# Designing a nanobody against a Roadblock/LAMTOR2 domain protein

The target is a Roadblock/LAMTOR2 domain-containing protein from Gemmatimonas. The site combines a helical surface with neighbouring strands and loops, offering both hydrophobic and charged side chains. All structures and binding effects here are computed, not measured.

Target sequence: MATIRDLVNTLRRRDGVDAAVVLGRDGLLIDGTASDALDAEGLAAHVPPMALAAVEMGFAAQRGDFGLMVLEYSRGSVIVTSLSSDAFLLVLLQPEANLATLLYELRRHRAQLSALV

Starting nanobody: QVKLEESGGGSVQAGGSLRLSCAASGHISRDTVVGWFRQVPGKEREGVARIIVRSGTTWYADSVRDRFTISQDNAKNTVYLQMNSLKLEDTAIYYCTLKNVYAGSGVSNYKVWGQGTQVTVSS

A model of the two together, with the target as the first chain:
Amino acid sequence: MATIRDLVNTLRRRDGVDAAVVLGRDGLLIDGTASDALDAEGLAAHVPPMALAAVEMGFAAQRGDFGLMVLEYSRGSVIVTSLSSDAFLLVLLQPEANLATLLYELRRHRAQLSALV
Amino acid sequence: QVKLEESGGGSVQAGGSLRLSCAASGHISRDTVVGWFRQVPGKEREGVARIIVRSGTTWYADSVRDRFTISQDNAKNTVYLQMNSLKLEDTAIYYCTLKNVYAGSGVSNYKVWGQGTQVTVSS
């Protein structure tokens, strides 16, 4: 991947991905798309409070830096991962999406993803 | 720009105690982690203790857990490191620093550094 737009497009082409959004630590959208029924900017705005809670857990549990969280809901999953000290990636998945393969790829490419931001 | 100034260093016999202070000039956002690092000459800086300003949640390196305590007094814009049961291997220059809460814990993510204060532990 050479750009943030390339990342977003690649993720959105995967089966079952409803949203792929890159956002800053202020909660503002950097780049991203979502299905017609979803508000990409609204989704982005929820991310910093979630990330802060995850950082707090890492401190309290002595587990180190926040990298990635997965939230499972009755109608799908949400992945939030850190890209850098200033940016996050949000991915929204339908129930049929291959979560395990996506998590593997995100972890495998973490350095390249960090370089984009 | 925030500036940090460490104080409280000095010489102490093994088993003794010291309290380091880190005074900040200017406002520190609540979405900040303040940390203490230490450095032995010829070695890389290592993290010792951290505190999230908003919540007071702390982290400690394994080597100092249960002996050191990081705390804050937000009214005085100051962070403290209470060092008890000091050992010879605690001898180092101690630095106060800060980063945004979302950044990783690597030294390159800390943006503002104090000048350091020497702690020397003797037998």

Numbering runs sequentially along each chain, not by an antibody scheme. Edits are always to the binder. Each mutant is built on and compared with the template, the best design so far.

## 1. D31→N and G104→R

Problem: D31 in CDR1 grazes target L52, and G104 in CDR3 grazes target D65. What's the likely effect of D31→N with G104→R?

Solution: Likely no real change, so the starting design remains the template. N31 still only grazes. R104 packs against target D65 but approaches target R110, whose like charge may cancel the benefit.

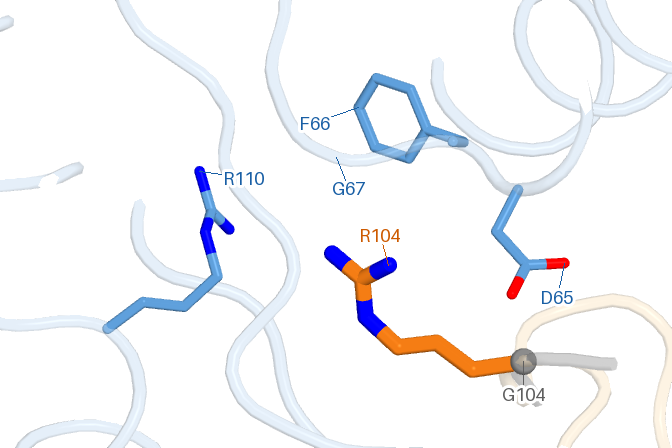
G104→R near target D65 and R110, with the old side chain gray, the new one orange and target residues blue. These views use one predicted model apiece and draw its polar contacts as dashes; a bond that most other predictions lack is treated as absent in the text.

## 2. T57→L and N100→G

Problem: T57 in CDR2 hydrogen-bonds to target E56 and rests on target F59 and A60; N100 in CDR3 packs against target R25. How does T57→L with N100→G fare against the template?

Solution: It is predicted to fare worse. G100 has no lasting contact. L57 touches target E56 and F59 but lacks a hydroxyl, and binder S55 also loses its bond to E56, probably leaving that carboxylate short of partners.

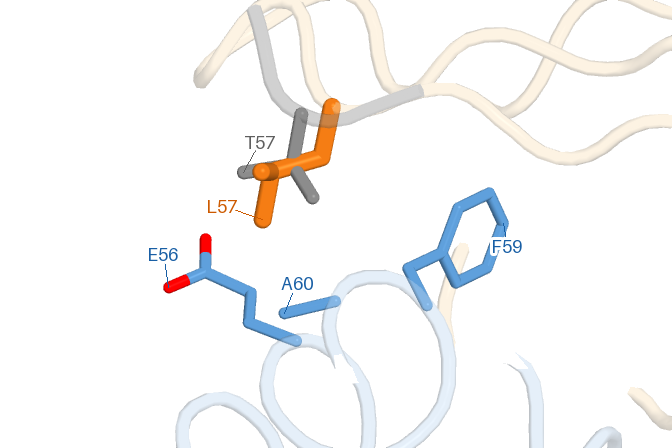
T57→L with target E56, F59 and A60.

## 3. I51→T and N100→Q

Problem: I51 in CDR2 brushes target F59, and N100 lies against target R25. Is binding impaired by I51→T with N100→Q?

Solution: Yes, in the prediction. T51 loses touch with the target, while Q100 keeps target R25 and bonds to the backbone of target S85. These contacts don't explain the loss; position 51 usually faces the nanobody's core, which may matter.

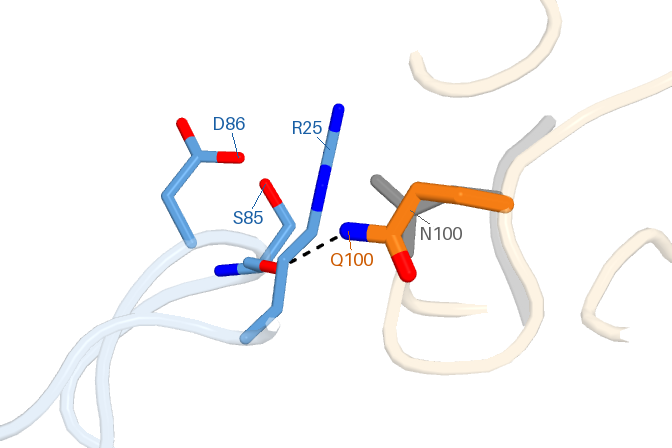
N100→Q with target R25, S85 and D86.

## 4. V33→L and N100→S

Problem: V33 in CDR1 sits on target F59, and N100 on target R25. What's the likely effect of V33→L with N100→S?

Solution: Likely a large loss in binding. No reliable pose emerges, so there are no contacts to explain it.

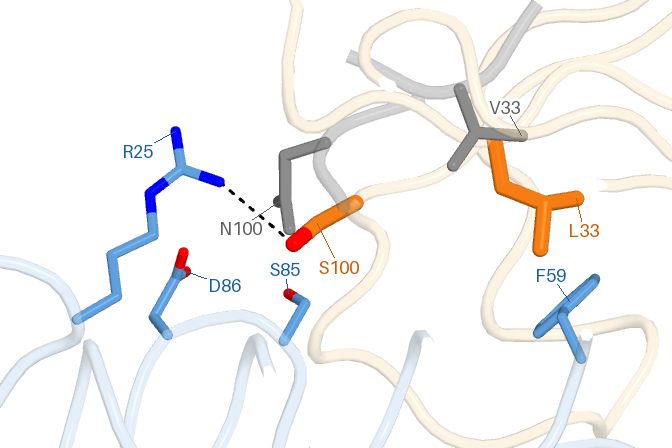
V33→L and N100→S with target R25, F59, S85 and D86.

## 5. A103→T

Problem: A103 in CDR3 nestles against target S85. How does A103→T compare with the template?

Solution: It is predicted to fare far worse, and its placement is uncertain. As this is the only edit, the spot may have no room for a branched side chain.

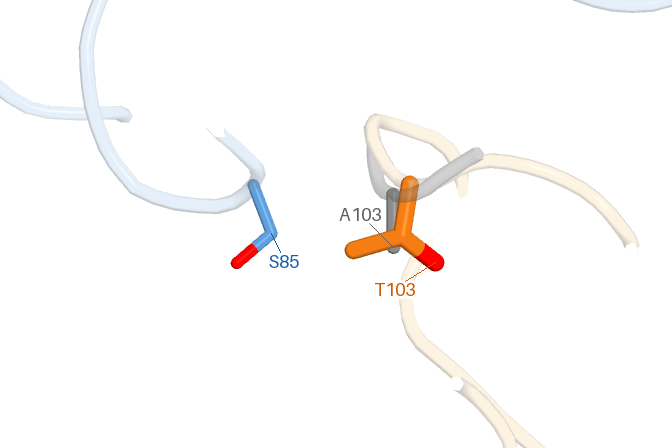
A103→T with target S85.

## 6. D31→E and N100→S

Problem: D31 skims target L52, and N100 contacts target R25. Is binding impaired by D31→E with N100→S?

Solution: Yes, it is modelled as impaired. E31 makes no stable contact. S100 hydrogen-bonds to target R25, but binder Y102 loses its bond to the backbone of target P48, perhaps because CDR3 shifts.

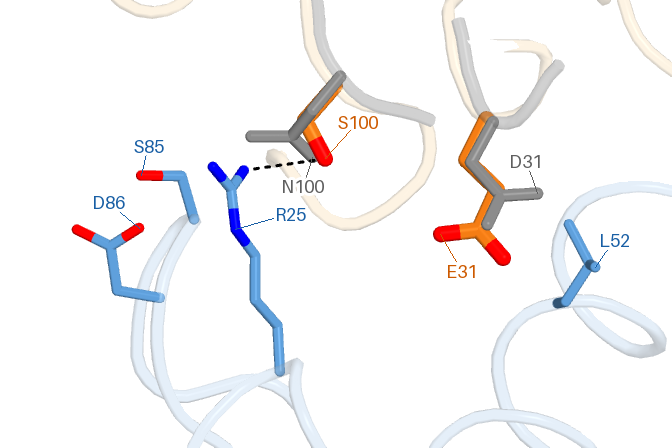
D31→E and N100→S with target R25, L52, S85 and D86.

## 7. T57→I and N100→S

Problem: T57 bonds to target E56 and packs against target F59 and A60; N100 meets target R25. What's the likely effect of T57→I with N100→S?

Solution: Likely a large loss in binding, with no dependable pose. Isoleucine branches like threonine but, like leucine, cannot donate a side-chain hydrogen bond. That may contribute, though the edits aren't separated.

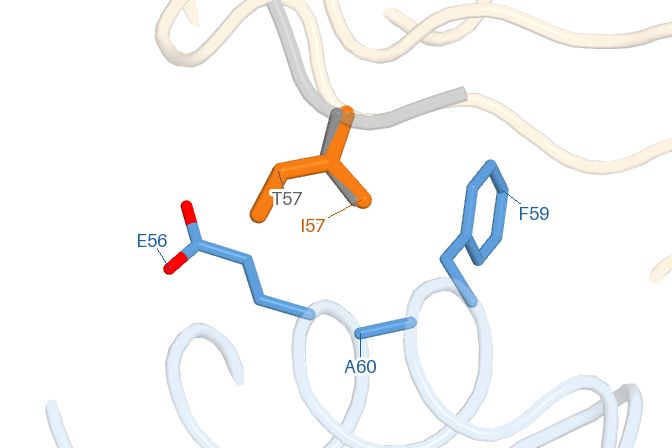
T57→I with target E56, F59 and A60.

## 8. V33→I and Y102→V

Problem: V33 touches target F59. Y102 in CDR3 lies among target R25, P48, A51, L52 and F88, bonding to the P48 backbone. How does V33→I with Y102→V fare?

Solution: It is predicted to fare worse. I33 keeps its contact, but V102 no longer reaches target P48, and binder S105 loses its bonds to target D65. Valine probably underfills the pocket, and new contacts from CDR2 don't compensate.

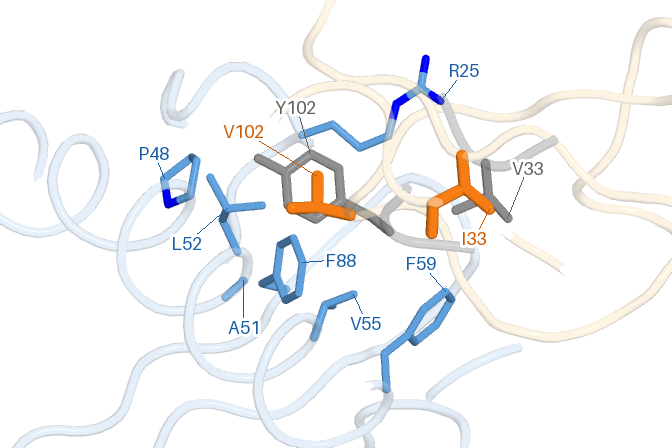
V33→I and Y102→V with target R25, P48, L52, F59 and F88.

## 9. I52→F

Problem: I52 in CDR2 packs against target E56 and F59. Is binding impaired by I52→F?

Solution: Yes, severely, by prediction. Binder F52 touches target L52 and E56 but not F59, and binder A103 leaves target S85. The ring seems too bulky for isoleucine's place.

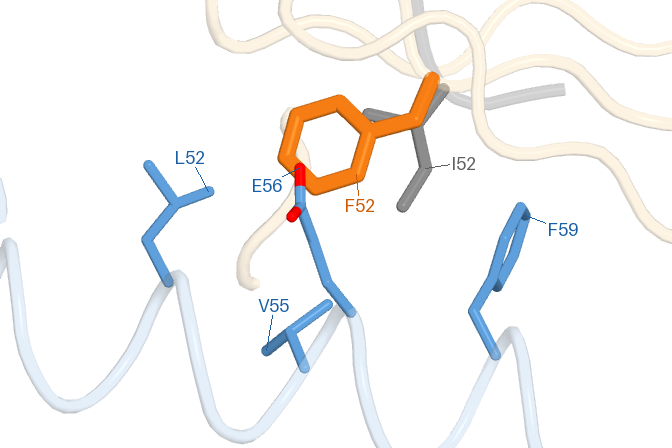
I52→F with target L52, V55, E56 and F59.

## 10. I51→Y and S55→T

Problem: I51 just reaches target F59, and S55 in CDR2 hydrogen-bonds to target E56. What's the likely effect of I51→Y with S55→T?

Solution: Likely a loss in binding. Y51 has no persistent contact, while T55 keeps the bond and adds packing against target E56. The contacts offer no clear cause.

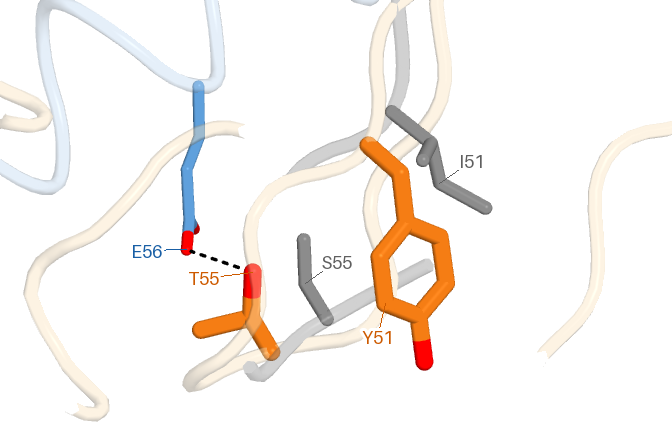
I51→Y and S55→T with target E56.

## 11. T58→A and G104→N

Problem: T58 in CDR2 grazes target F59 and Q62, and G104 grazes target D65. How does T58→A with G104→N compare with the template?

Solution: It is predicted to fare better and becomes the template. The A58 backbone bonds to target Q62, as the T58 backbone does in some earlier mutants. N104 packs against target D65 without arginine's positive charge, which plausibly helps, though neither edit is tested alone.

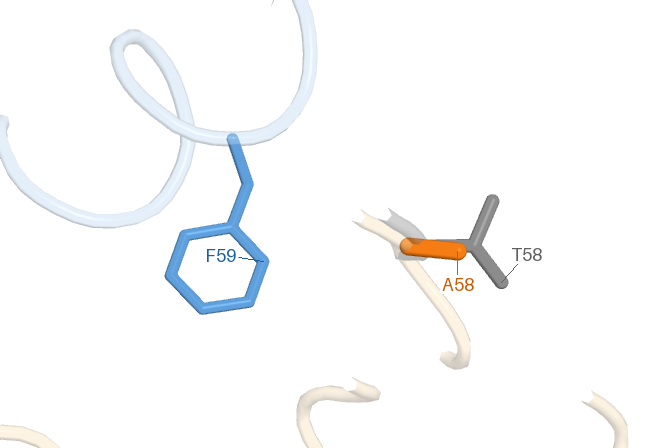
T58→A with target F59.

## 12. R50→W and S105→K

Problem: R50 in CDR2 lies on target F59, and S105 in CDR3 bonds to target D65 through backbone and side chain. Is binding impaired by R50→W with S105→K?

Solution: Yes, impairment is predicted. W50 stays on target F59, but K105 keeps only the backbone bond. Losing the hydroxyl may outweigh a new salt bridge from binder K99 to target D65.

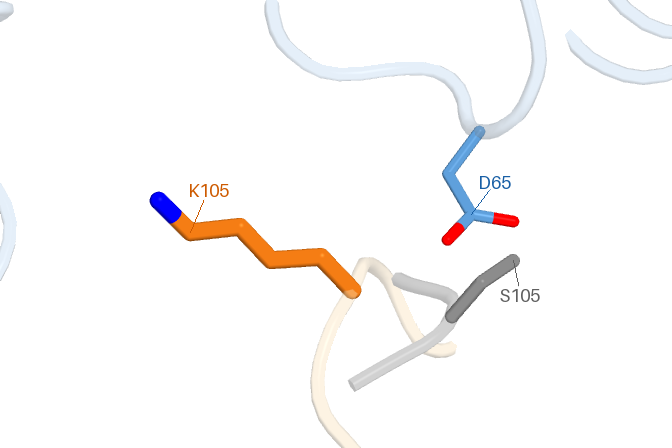
S105→K with target D65, the old binder laid onto the new pose.

## 13. S55→T

Problem: S55 donates a hydrogen bond to target E56. What's the likely effect of S55→T alone?

Solution: Likely a loss in binding. T55 again keeps the bond and adds packing, so contacts don't account for it. The extra methyl may strain the CDR2 turn, and could also underlie mutant 10's result.

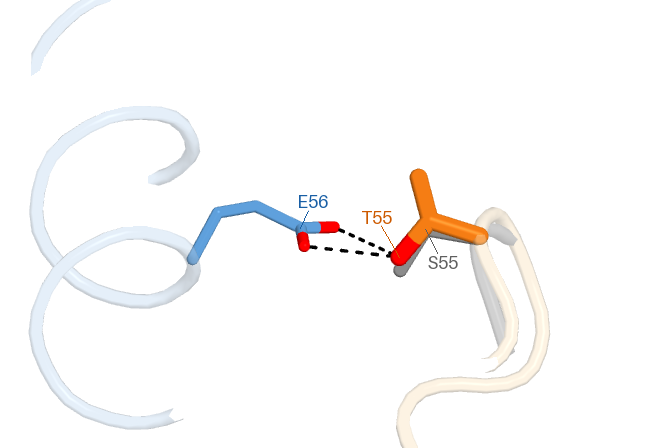
S55→T with target E56.

## 14. Y102→R and S105→A

Problem: Y102 packs among target R25, P48, A51, L52 and F88, and S105 bonds to target D65. How does Y102→R with S105→A fare?

Solution: It is predicted to fare far worse, without a trustworthy pose. Arginine would bring positive charge into a largely hydrophobic pocket beside target R25, and alanine has no hydroxyl for target D65. Either could be responsible.

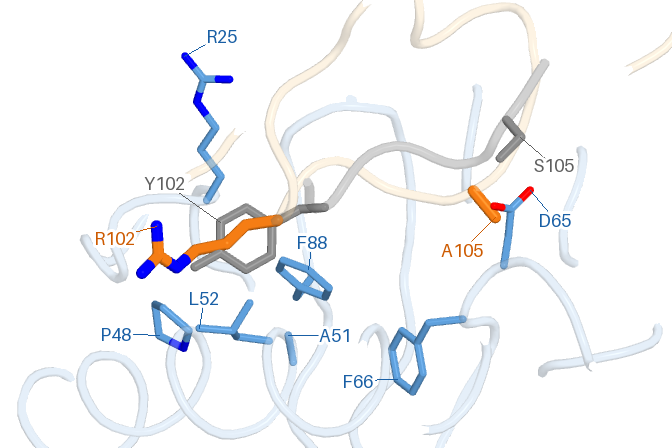
Y102→R and S105→A with target R25, P48, L52, D65 and F88.

## 15. D31→L and W59→Q

Problem: D31 hardly meets target L52, and W59 in CDR2 rests on target F59 and Q62. Is binding impaired by D31→L with W59→Q?

Solution: Not at all; it is predicted to be enhanced, and this mutant becomes the template. L31 packs against target L52, a hydrophobic match that aspartate, asparagine and glutamate lack. Q59 keeps tryptophan's partners and adds packing and a hydrogen bond at the backbone of target G64. Both edits may help.

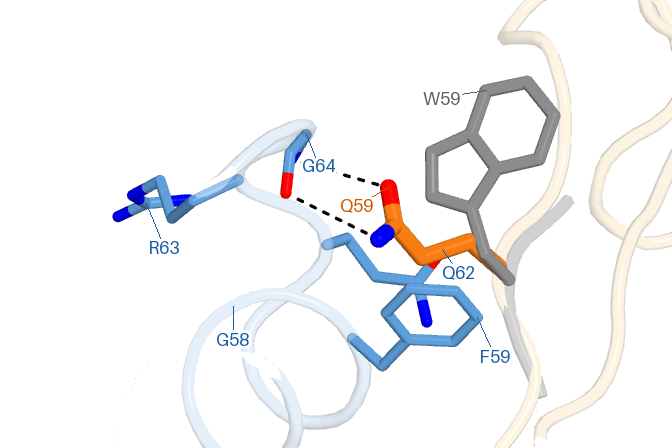
W59→Q with target F59, Q62 and G64.

## 16. Y102→M and S105→Y

Problem: Y102 packs against target R25, A51, L52 and F88 and bonds to the target's P48 backbone; S105 bonds to target D65. What's the likely effect of Y102→M with S105→Y?

Solution: Likely a loss in binding. M102 occupies the pocket and Y105 lies against target D65 and R110, but neither keeps its hydrogen bonding. Binder N100 also loses a bond to target S85. Contacts gained elsewhere apparently cannot replace these.

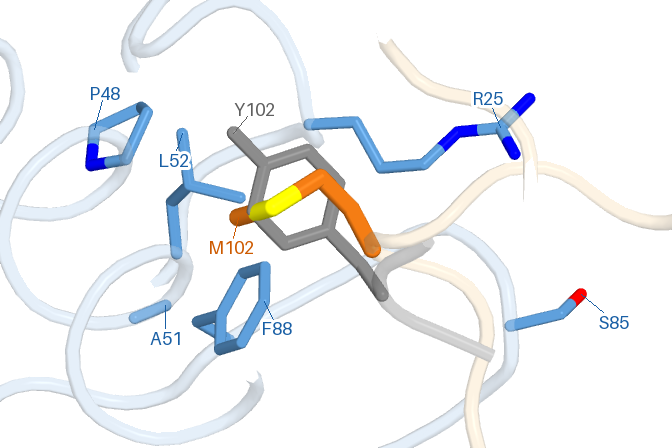
Y102→M with target R25, P48, A51, L52 and F88.

## 17. Q59→E

Problem: Binder Q59 touches target F59, Q62 and G64, bonding to the G64 backbone. How does Q59→E compare with the template?

Solution: It is predicted to fare about equally, so Q59 stays. E59 packs less against target G64 but keeps the bond, suggesting that reach and polarity matter more here than charge.

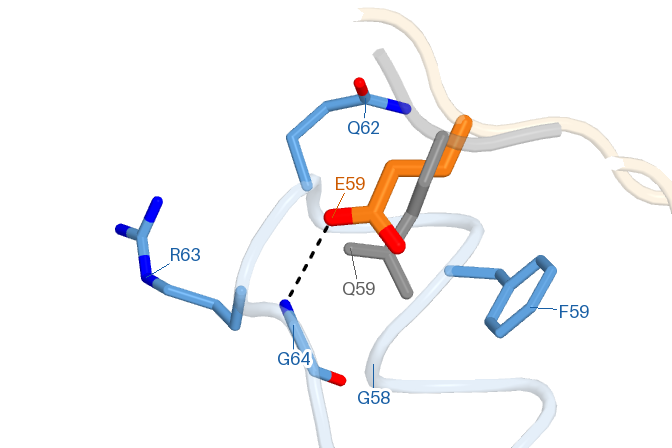
Q59→E with target F59, Q62 and G64.

## 18. R50→Q

Problem: R50 lies on target F59 and, in this template, forms a salt bridge with target D65. Is binding impaired by R50→Q?

Solution: Not at all; modelled binding is enhanced, and Q50 joins the template. It keeps target F59, although the salt bridge disappears and binder Q59 stops packing against target Q62. The contacts don't explain the gain; a smaller, neutral side chain may be easier to bury.

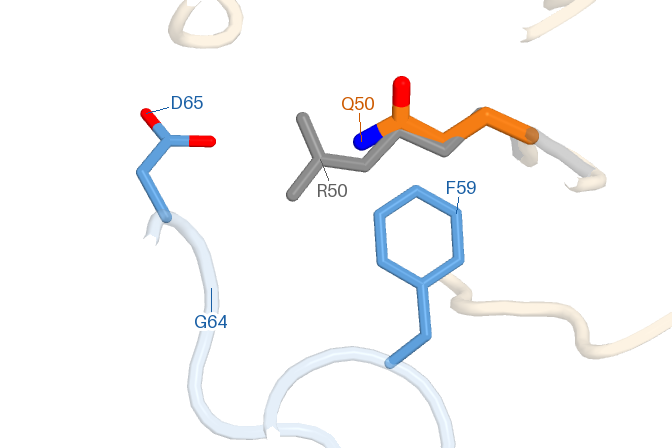
R50→Q with target F59, G64 and D65.

## 19. R54→Y

Problem: R54 in CDR2 packs against target L52 and forms a salt bridge with target E56. What's the likely effect of R54→Y?

Solution: Likely a loss in binding. Y54 merely brushes target E56. Arginine probably suits this spot because its chain covers the leucine while its charge meets the glutamate.

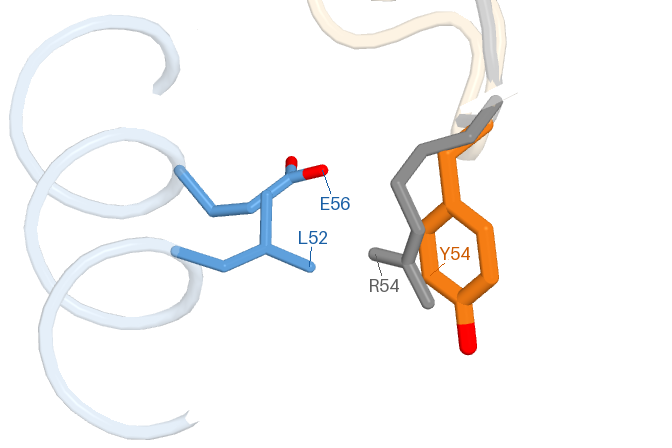
R54→Y with target L52 and E56.

## What this target wants from a binder

The best design is mutant 18, carrying D31→L, R50→Q, T58→A, W59→Q and G104→N. It is predicted to bind far better than the start, with a confidently modelled interface.

Final sequence: QVKLEESGGGSVQAGGSLRLSCAASGHISRLTVVGWFRQVPGKEREGVAQIIVRSGTAQYADSVRDRFTISQDNAKNTVYLQMNSLKLEDTAIYYCTLKNVYANSGVSNYKVWGQGTQVTVSS

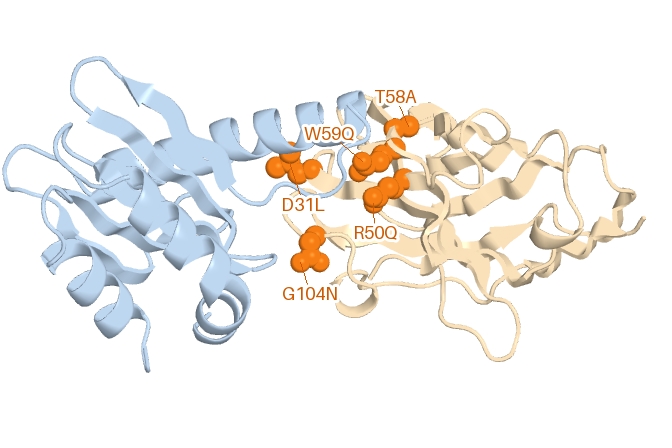
The final complex, with the target pale blue, the binder pale orange and side chains that differ from the start as orange spheres.

On the helical surface, the predictions favor moderately sized side chains around target F59 (binder V33, Q50 and I52) and hydrophobic cover for target L52 (binder L31 and V101). Target E56 is best served by a positive charge and small hydroxyl donors: binder R54, S55 and T57. Nearby, binder A58 and a polar side chain at 59 bond to target Q62 and G64.

In CDR3, they favor Y102, whose ring fills the pocket beside target F88 while it bonds to the target's P48 backbone. Binder N100 and a small A103 meet target R25 and S85, and neutral, polar N104 and S105 engage target D65.

The predictions argue against added bulk at binder positions 52, 55 and 103, and against trading R54 for tyrosine. Replacing binder V33, I51, T57, N100, Y102 or S105 also looks unfavorable, though that evidence comes only from paired edits.